# Substitutions in a minibinder against ribosomal protein eL30

The target is large ribosomal subunit protein eL30 from Methanosarcinales.

Target sequence: MDIDLNKVLRNVVKTGTVFIGSKQTIKAVDNQKAKVVILSSNCPKDIEDRIAGKVPLINYPGIGIELGTTCDKPFSIAAMAVIEPGESDIMAVKAQ

Starting binder sequence: MRERILRYLERAMEEAIREGDAEMFFDAVIDYSQESLEELEEFQRAYFEHMEDFMEEYGGKDPKADRILRELKELRDEILEKFREIRERLQ

A model of the two together, with the target as the first chain:
Amino acid sequence: MDIDLNKVLRNVVKTGTVFIGSKQTIKAVDNQKAKVVILSSNCPKDIEDRIAGKVPLINYPGIGIELGTTCDKPFSIAAMAVIEPGESDIMAVKAQ
Amino acid sequence: MRERILRYLERAMEEAIREGDAEMFFDAVIDYSQESLEELEEFQRAYFEHMEDFMEEYGGKDPKADRILRELKELRDEILEKFREIRERLQ
Repeated sequence: MDIDLNKVLRNVVKTGTVFIGSKQTIKAVDNQKAKVVILSSNCPKDIEDRIAGKVPLINYPGIGIELGTTCDKPFSIAAMAVIEPGESDIMAVKAQ
Repeated sequence: MRERILRYLERAMEEAIREGDAEMFFDAVIDYSQESLEELEEFQRAYFEHMEDFMEEYGGKDPKADRILRELKELRDEILEKFREIRERLQ
């Protein structure tokens, strides 16, 4: 069964708990609250390096503005943290 | 370029106020994809000019907006440090 990542992201934003943005994401990871992190395709390397190895990562195929649009935000998202998946299948998405 | 950046900041501020989350605006600023030093400098100029416009437009009129603006004022040094870091990355 194929997982539509855009649909899953919209669902986790709607029914779960997420922190949106690179600073909030790093804080959630450092505080061990993030269950999984989503990175845009153009997320700066230094941000990715702060997160990699600490929590499962999902690489979103679009750039930050596309990830923002998927999450119904009028701005770019380089990184976002899932705190609670809610009713979404986000934890079933293949991560690294 | 200037009109696109100003619209971005306006929409990000409105969303941060709607959500009651000043760090959402902060992250919208640092997550903006600056691809050149020229773009960074234009973005930084627009950011500071736009913040002055927001303080003038919303200051003392909407308690939710006042809280967001106060929290962003407290984050000012951190945003300046982030602009410096981005500048170094682009060089």

All structures and effects of substitutions are computed predictions, not measurements.

## Mutant 1: D27L

Binder Asp27, in helix 2, lies against target Gly21 and Lys23 and hydrogen-bonds to the backbone of Lys23 and Gln24. With D27L, predicted association with the target deteriorates sharply. No reliable complex emerges, probably because leucine cannot accept those hydrogen bonds. The starting design stays.

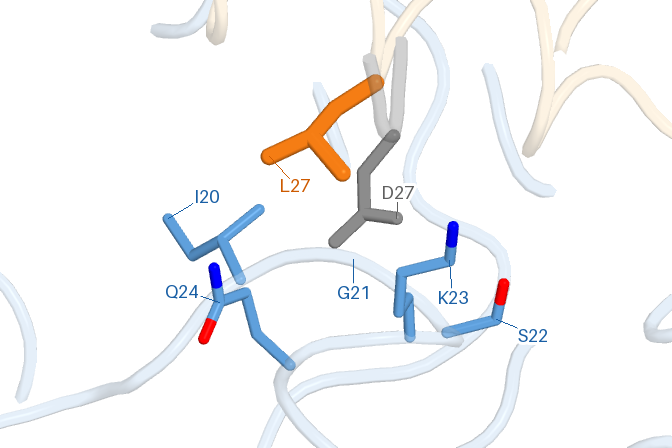
D27L beside target Ile20 through Gln24, with the old side chain gray, the new one orange and target residues blue. Only one of the repeated predictions is pictured each time, with dashes for its possible hydrogen bonds; only those that persist from model to model count as bonds in the text.

## Mutant 2: E15A

Binder Glu15, in helix 1, rests on target Lys73, Pro74 and Phe75 and forms a salt bridge with the lysine. The predicted effect of E15A on binding is negative. Alanine only grazes Pro74 and Phe75, and binder Glu19 also loses its bridge to Lys73. Lost charge pairing and packing likely both contribute.

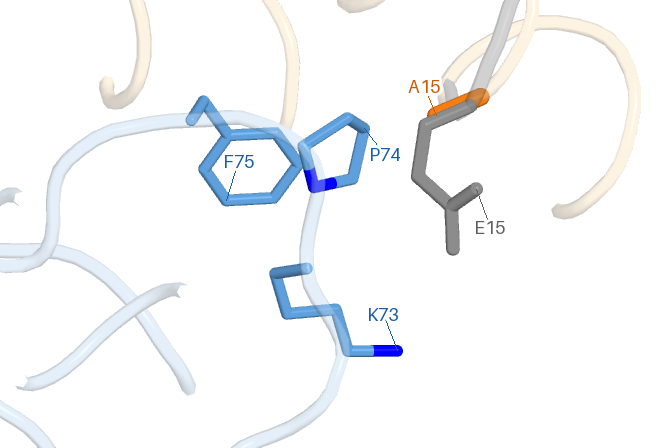
E15A with target Lys73, Pro74 and Phe75.

## Mutant 3: I30R

Binder Ile30, in helix 2, makes only glancing contact with target Ser22 and Lys23. With I30R in place, the binder is predicted to fall far short of the best design so far. Its placement becomes uncertain, perhaps because a long, positive side chain is unwelcome beside Lys23.

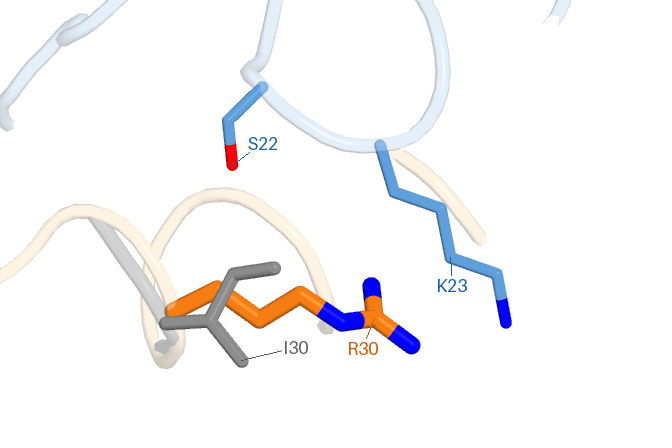
I30R with target Ser22 and Lys23.

## Mutant 4: Q34W

Gln34 sits in a binder loop and has no lasting contact with the target. With Q34W, modelled association improves. Tryptophan makes no consistent contact either, so the contacts do not explain the gain. Q34W is carried forward.

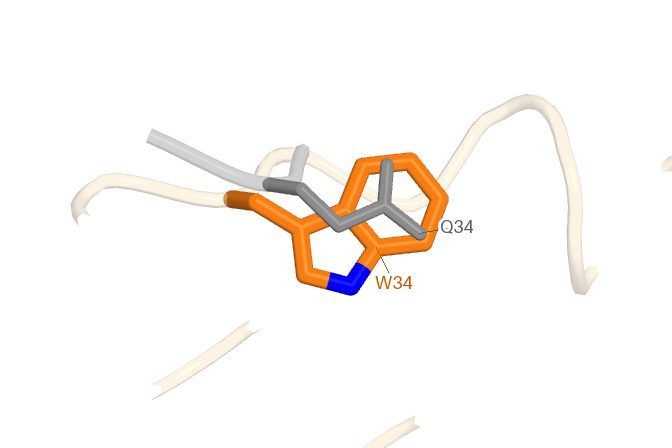
Q34W, with no target residue near enough to draw.

## Mutant 5: E15K

This substitution reverses the charge of binder Glu15, which pairs with target Lys73 and leans on Pro74 and Phe75. The computed effect of E15K on binding is strongly negative. No dependable binding mode remains, plausibly because attraction to Lys73 turns into repulsion.

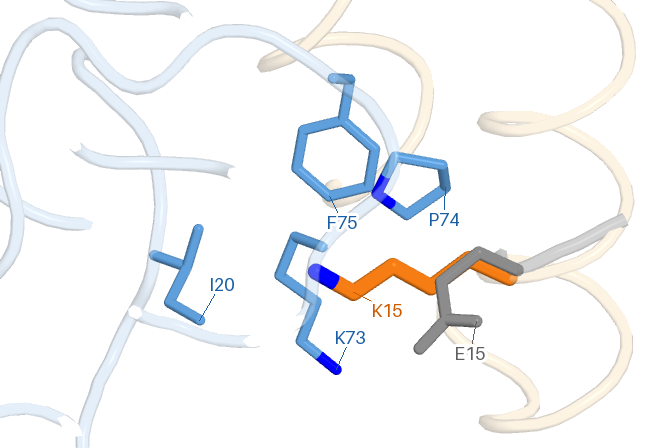
E15K overlaid on the earlier design's pose, with target Ile20, Lys73, Pro74 and Phe75.

## Mutant 6: E15Y

An aromatic residue replaces binder Glu15 against the target loop from Lys73 to Phe75. With E15Y in place, the binder is expected to underperform the best design so far.

Tyrosine covers the same loop residues and hydrogen-bonds to Lys73. However, binder Glu19 loses its bridge to that lysine, and binder Glu23 and Met24 lose packing with target Gln24 and Phe75, respectively. Bulk and a neutral hydrogen bond apparently cannot replace the negative charge.

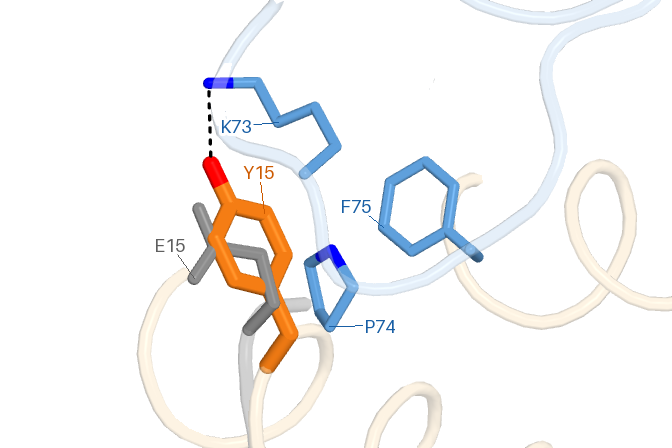
E15Y with target Lys73, Pro74 and Phe75.

## Mutant 7: D27N and R89T

Binder Asp27 bonds to the backbone of target Lys23 and Gln24, while binder Arg89, in helix 4, pairs with target Asp46. With D27N and R89T, predicted association deteriorates.

Asn27 bonds instead to the backbone of target Ser22 and Lys23, and Thr89 has no steady partner. Binder Asp31 gains contact with target Gly21, but binder Glu19 loses its salt bridge and Glu23 some packing. Removing either charge could be responsible.

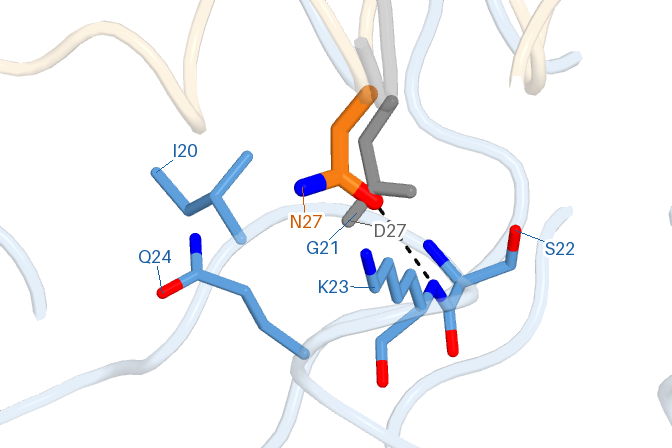
D27N with target Ile20 through Gln24.

## Mutant 8: Y32K

Tyr32, in a binder loop, only brushes target Ser76. The modelled effect of Y32K on binding is severely negative. The binder can no longer be placed reliably, which so slight a contact does not explain. The ring may support the binder's own structure next to Asp31.

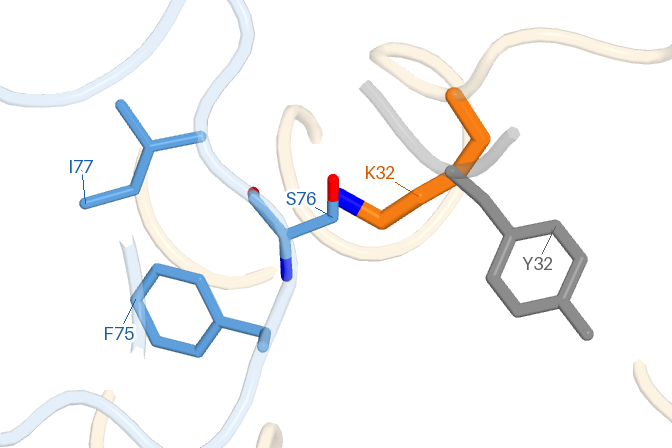
Y32K overlaid on the earlier design's pose, with target Phe75, Ser76 and Ile77.

## Mutant 9: A28I

Binder Ala28, in helix 2, sits against target Phe75. With A28I in place, the binder is predicted to trail the best design so far by a wide margin.

Isoleucine still meets Phe75, and binder Asp27 gains a hydrogen bond to target Gln24. But binder Ala12 parts from Phe75, and Glu15 loses packing with target Lys73 and Pro74. The added bulk seems to wedge helix 1 away from the target loop.

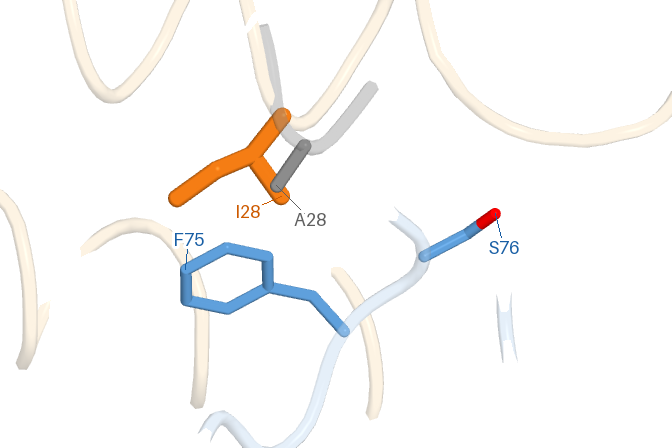
A28I with target Phe75 and Ser76.

## Mutant 10: D53N and M55K

Asp53 and Met55 lie in binder helix 3, and neither consistently touches the target. With D53N and M55K, computed association improves.

The new residues also stay off the interface, yet binder Asp21 gains a hydrogen bond to target Gln24, and binder Asp27 gains one to the backbone of target Ser22. The effect is presumably indirect and cannot be assigned to either substitution alone. Both are carried forward with Q34W.

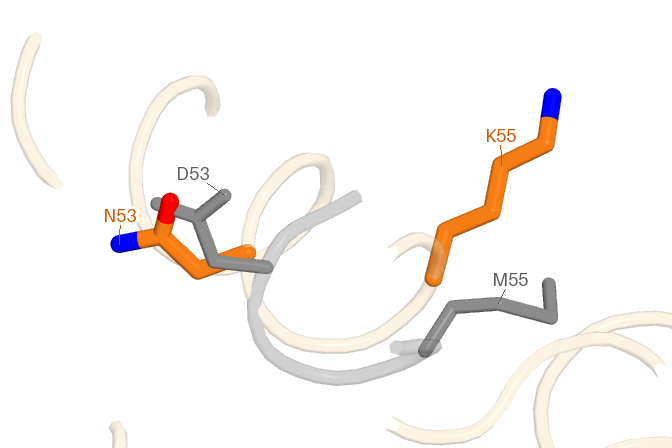
D53N and M55K, with no target residue near enough to draw.

## Mutant 11: E15V and E78I

Binder Glu15 forms a salt bridge with target Lys73, and binder Glu78, in helix 4, forms one with target Lys23. The predicted effect of E15V and E78I on binding is strongly negative. No convincing complex forms. Losing both charge pairs is a likely cause, though their shares cannot be separated.

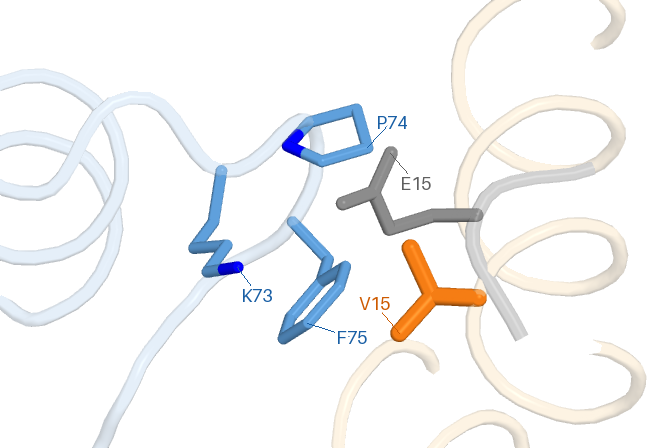
E15V with target Lys73, Pro74 and Phe75.

## Mutant 12: D27L

In the best design so far, binder Asp27 hydrogen-bonds to the backbone of target Ser22, Lys23 and Gln24. With D27L in place, the binder is expected to greatly underperform that design. As in mutant 1, its position is unresolved, suggesting again that this stretch of backbone needs a polar partner.

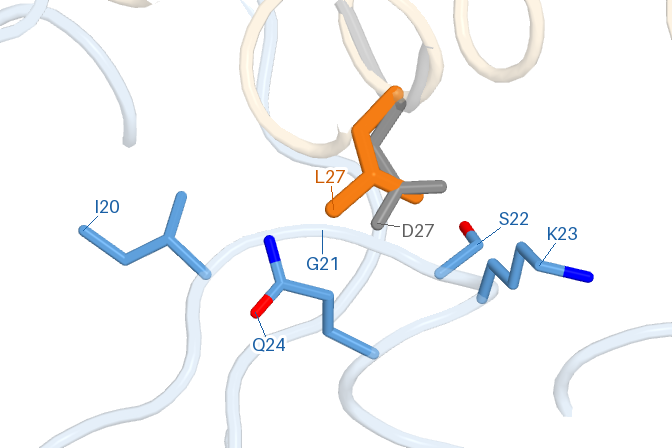
D27L overlaid on the earlier design's pose, with target Ile20 through Gln24.

## Mutant 13: E23Q and A28Q

Binder Glu23, in helix 2, pairs with target Lys27 and lies along Lys23 and Gln24. Binder Ala28 meets target Phe75. With E23Q and A28Q, modelled association deteriorates steeply.

No trustworthy arrangement is found. Crowding at position 28 would agree with A28I, but neutralizing Glu23 may also matter.

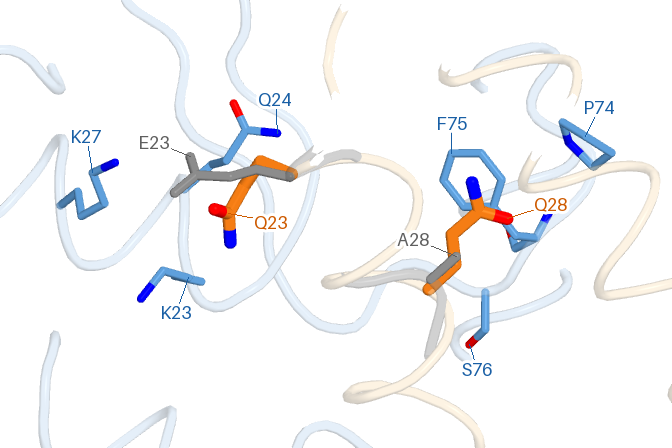
E23Q and A28Q overlaid on the earlier design's pose, with target Lys23, Gln24, Lys27 and Pro74 through Ser76.

## Mutant 14: Y32Q and L75D

Binder Tyr32 lightly touches target Ser76, and binder Leu75, in helix 4, skims target Lys23. The computed effect of Y32Q and L75D on binding is heavily negative.

Gln32 keeps the faint contact, and Asp75 gains a salt bridge to Lys23, so the contacts do not account for the drop. Removing the ring, the leucine or both may disturb the binder's internal packing.

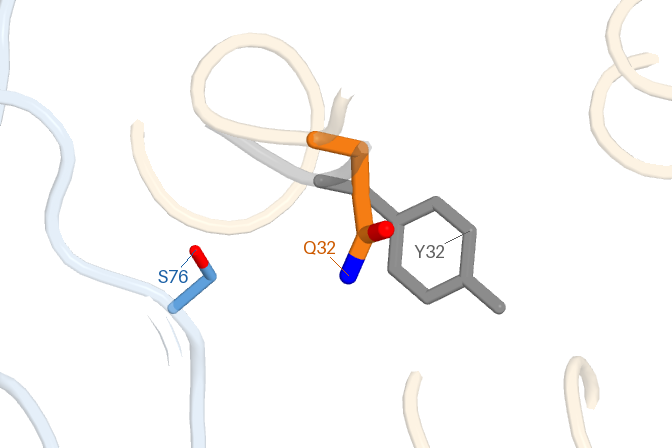
Y32Q with target Ser76.

## Mutant 15: M24Q

Binder Met24, in helix 2, rests against target Phe75. With M24Q in place, the binder is predicted to underperform the best design so far.

Glutamine still reaches the ring, and binder Glu23 gains a bridge to target Lys23, but the hydrogen bonds acquired in mutant 10 disappear. A polar amide is probably a poorer neighbor for Phe75 than methionine.

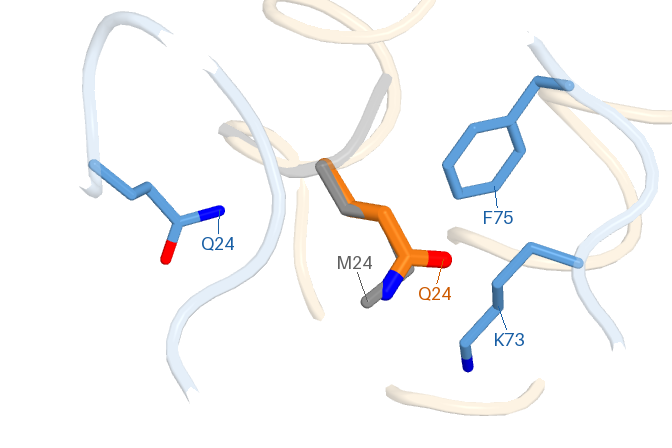
M24Q with target Gln24, Lys73 and Phe75.

## Mutant 16: A28L

Binder Ala28 presents just a methyl group to target Phe75. With A28L, predicted association deteriorates drastically. The binder finds no well-defined position. Together with the isoleucine and glutamine mutants, this suggests there is little room for a larger side chain.

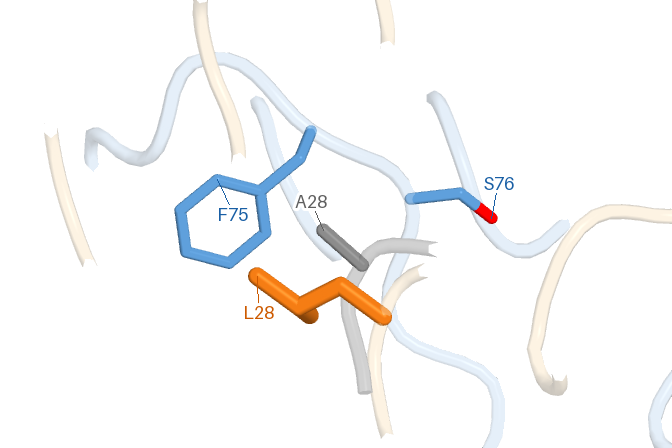
A28L with target Phe75 and Ser76.

## Mutant 17: E85R

Binder Glu85, in helix 4, sits close to target Asp46, which is also negative. The modelled effect of E85R on binding is positive. Arginine forms a salt bridge with Asp46, although binder Glu19 loses its own with target Lys73. Turning repulsion into attraction likely explains the gain, and E85R is carried forward.

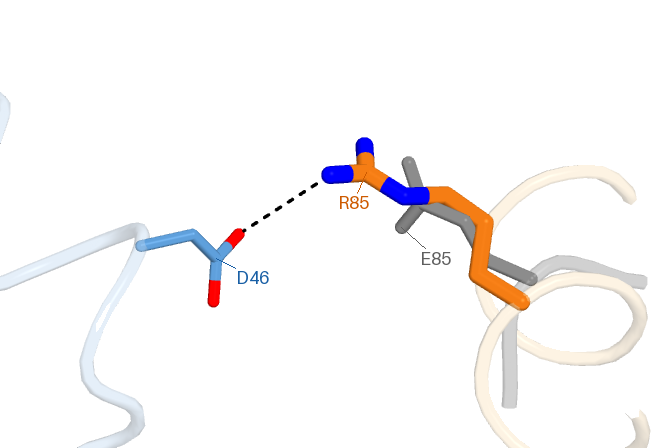
E85R with target Asp46.

## Mutant 18: Y8M

Binder Tyr8, in helix 1, lies against target Phe75 and hydrogen-bonds to the backbone of Ser76. With Y8M in place, the binder is expected to bind far less well than the best design so far.

Methionine still contacts Phe75 but lacks the hydrogen bond. Binder Glu15 loses packing with target Pro74 and Phe75, and binder Asp21 its bond to target Gln24. Tyrosine may hold helix 1 in register with the target loop.

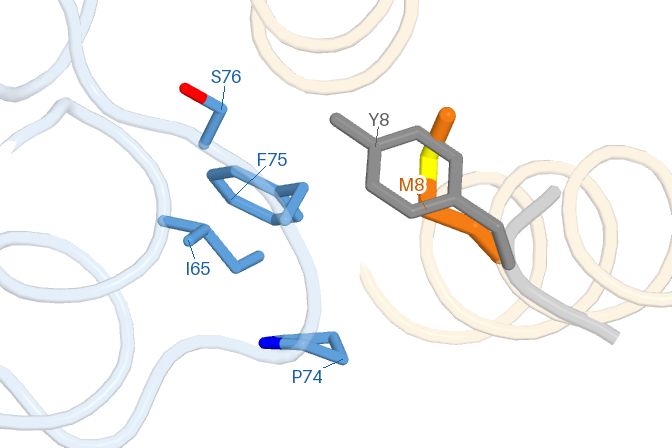
Y8M with target Ile65, Pro74, Phe75 and Ser76.

## The final design and what eL30 wants

The best design overall is mutant 17, which carries Q34W, D53N, M55K and E85R. Its interface is modelled with confidence, and its predicted binding is far better than that of the starting design.

Final binder sequence: MRERILRYLERAMEEAIREGDAEMFFDAVIDYSWESLEELEEFQRAYFEHMENFKEEYGGKDPKADRILRELKELRDEILEKFRRIRERLQ

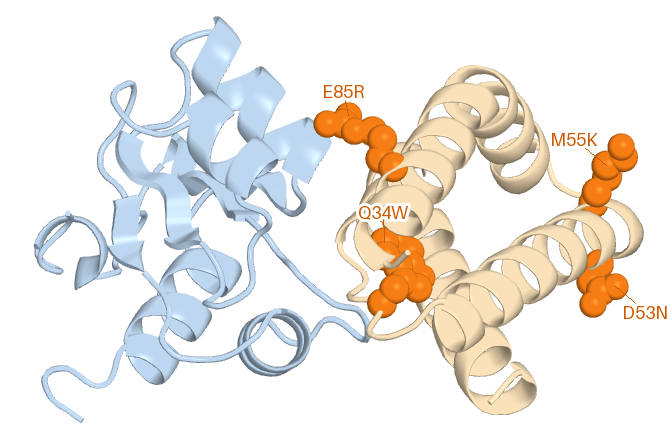
The final complex, with the target pale blue, the binder pale orange and side chains that differ from the start as orange spheres.

The predictions favor a close, largely nonpolar fit around target Phe75, supplied by binder Tyr8, Ala12, Met24 and Ala28, with Arg11 against target Pro74. Binder position 28 does best small, position 24 hydrophobic, and position 8 with a tyrosine that also bonds to the target backbone.

They also favor aspartates at binder positions 27 and 31, which hydrogen-bond to the target backbone at Ser22 through Gln24 and at Ala78, though Asp31 is untested by substitution. Complementary charges complete the interface: binder Glu15, Glu23 and Glu78 pair with target Lys73, Lys27 and Lys23, respectively, and binder Arg85 with target Asp46.

On the binder, the predictions disfavor added bulk at 28, loss of the acid at 15 or 27, arginine at 30 and replacement of Tyr32. Positions with little or no target contact still deserve attention, since substitutions there can move predicted binding in either direction.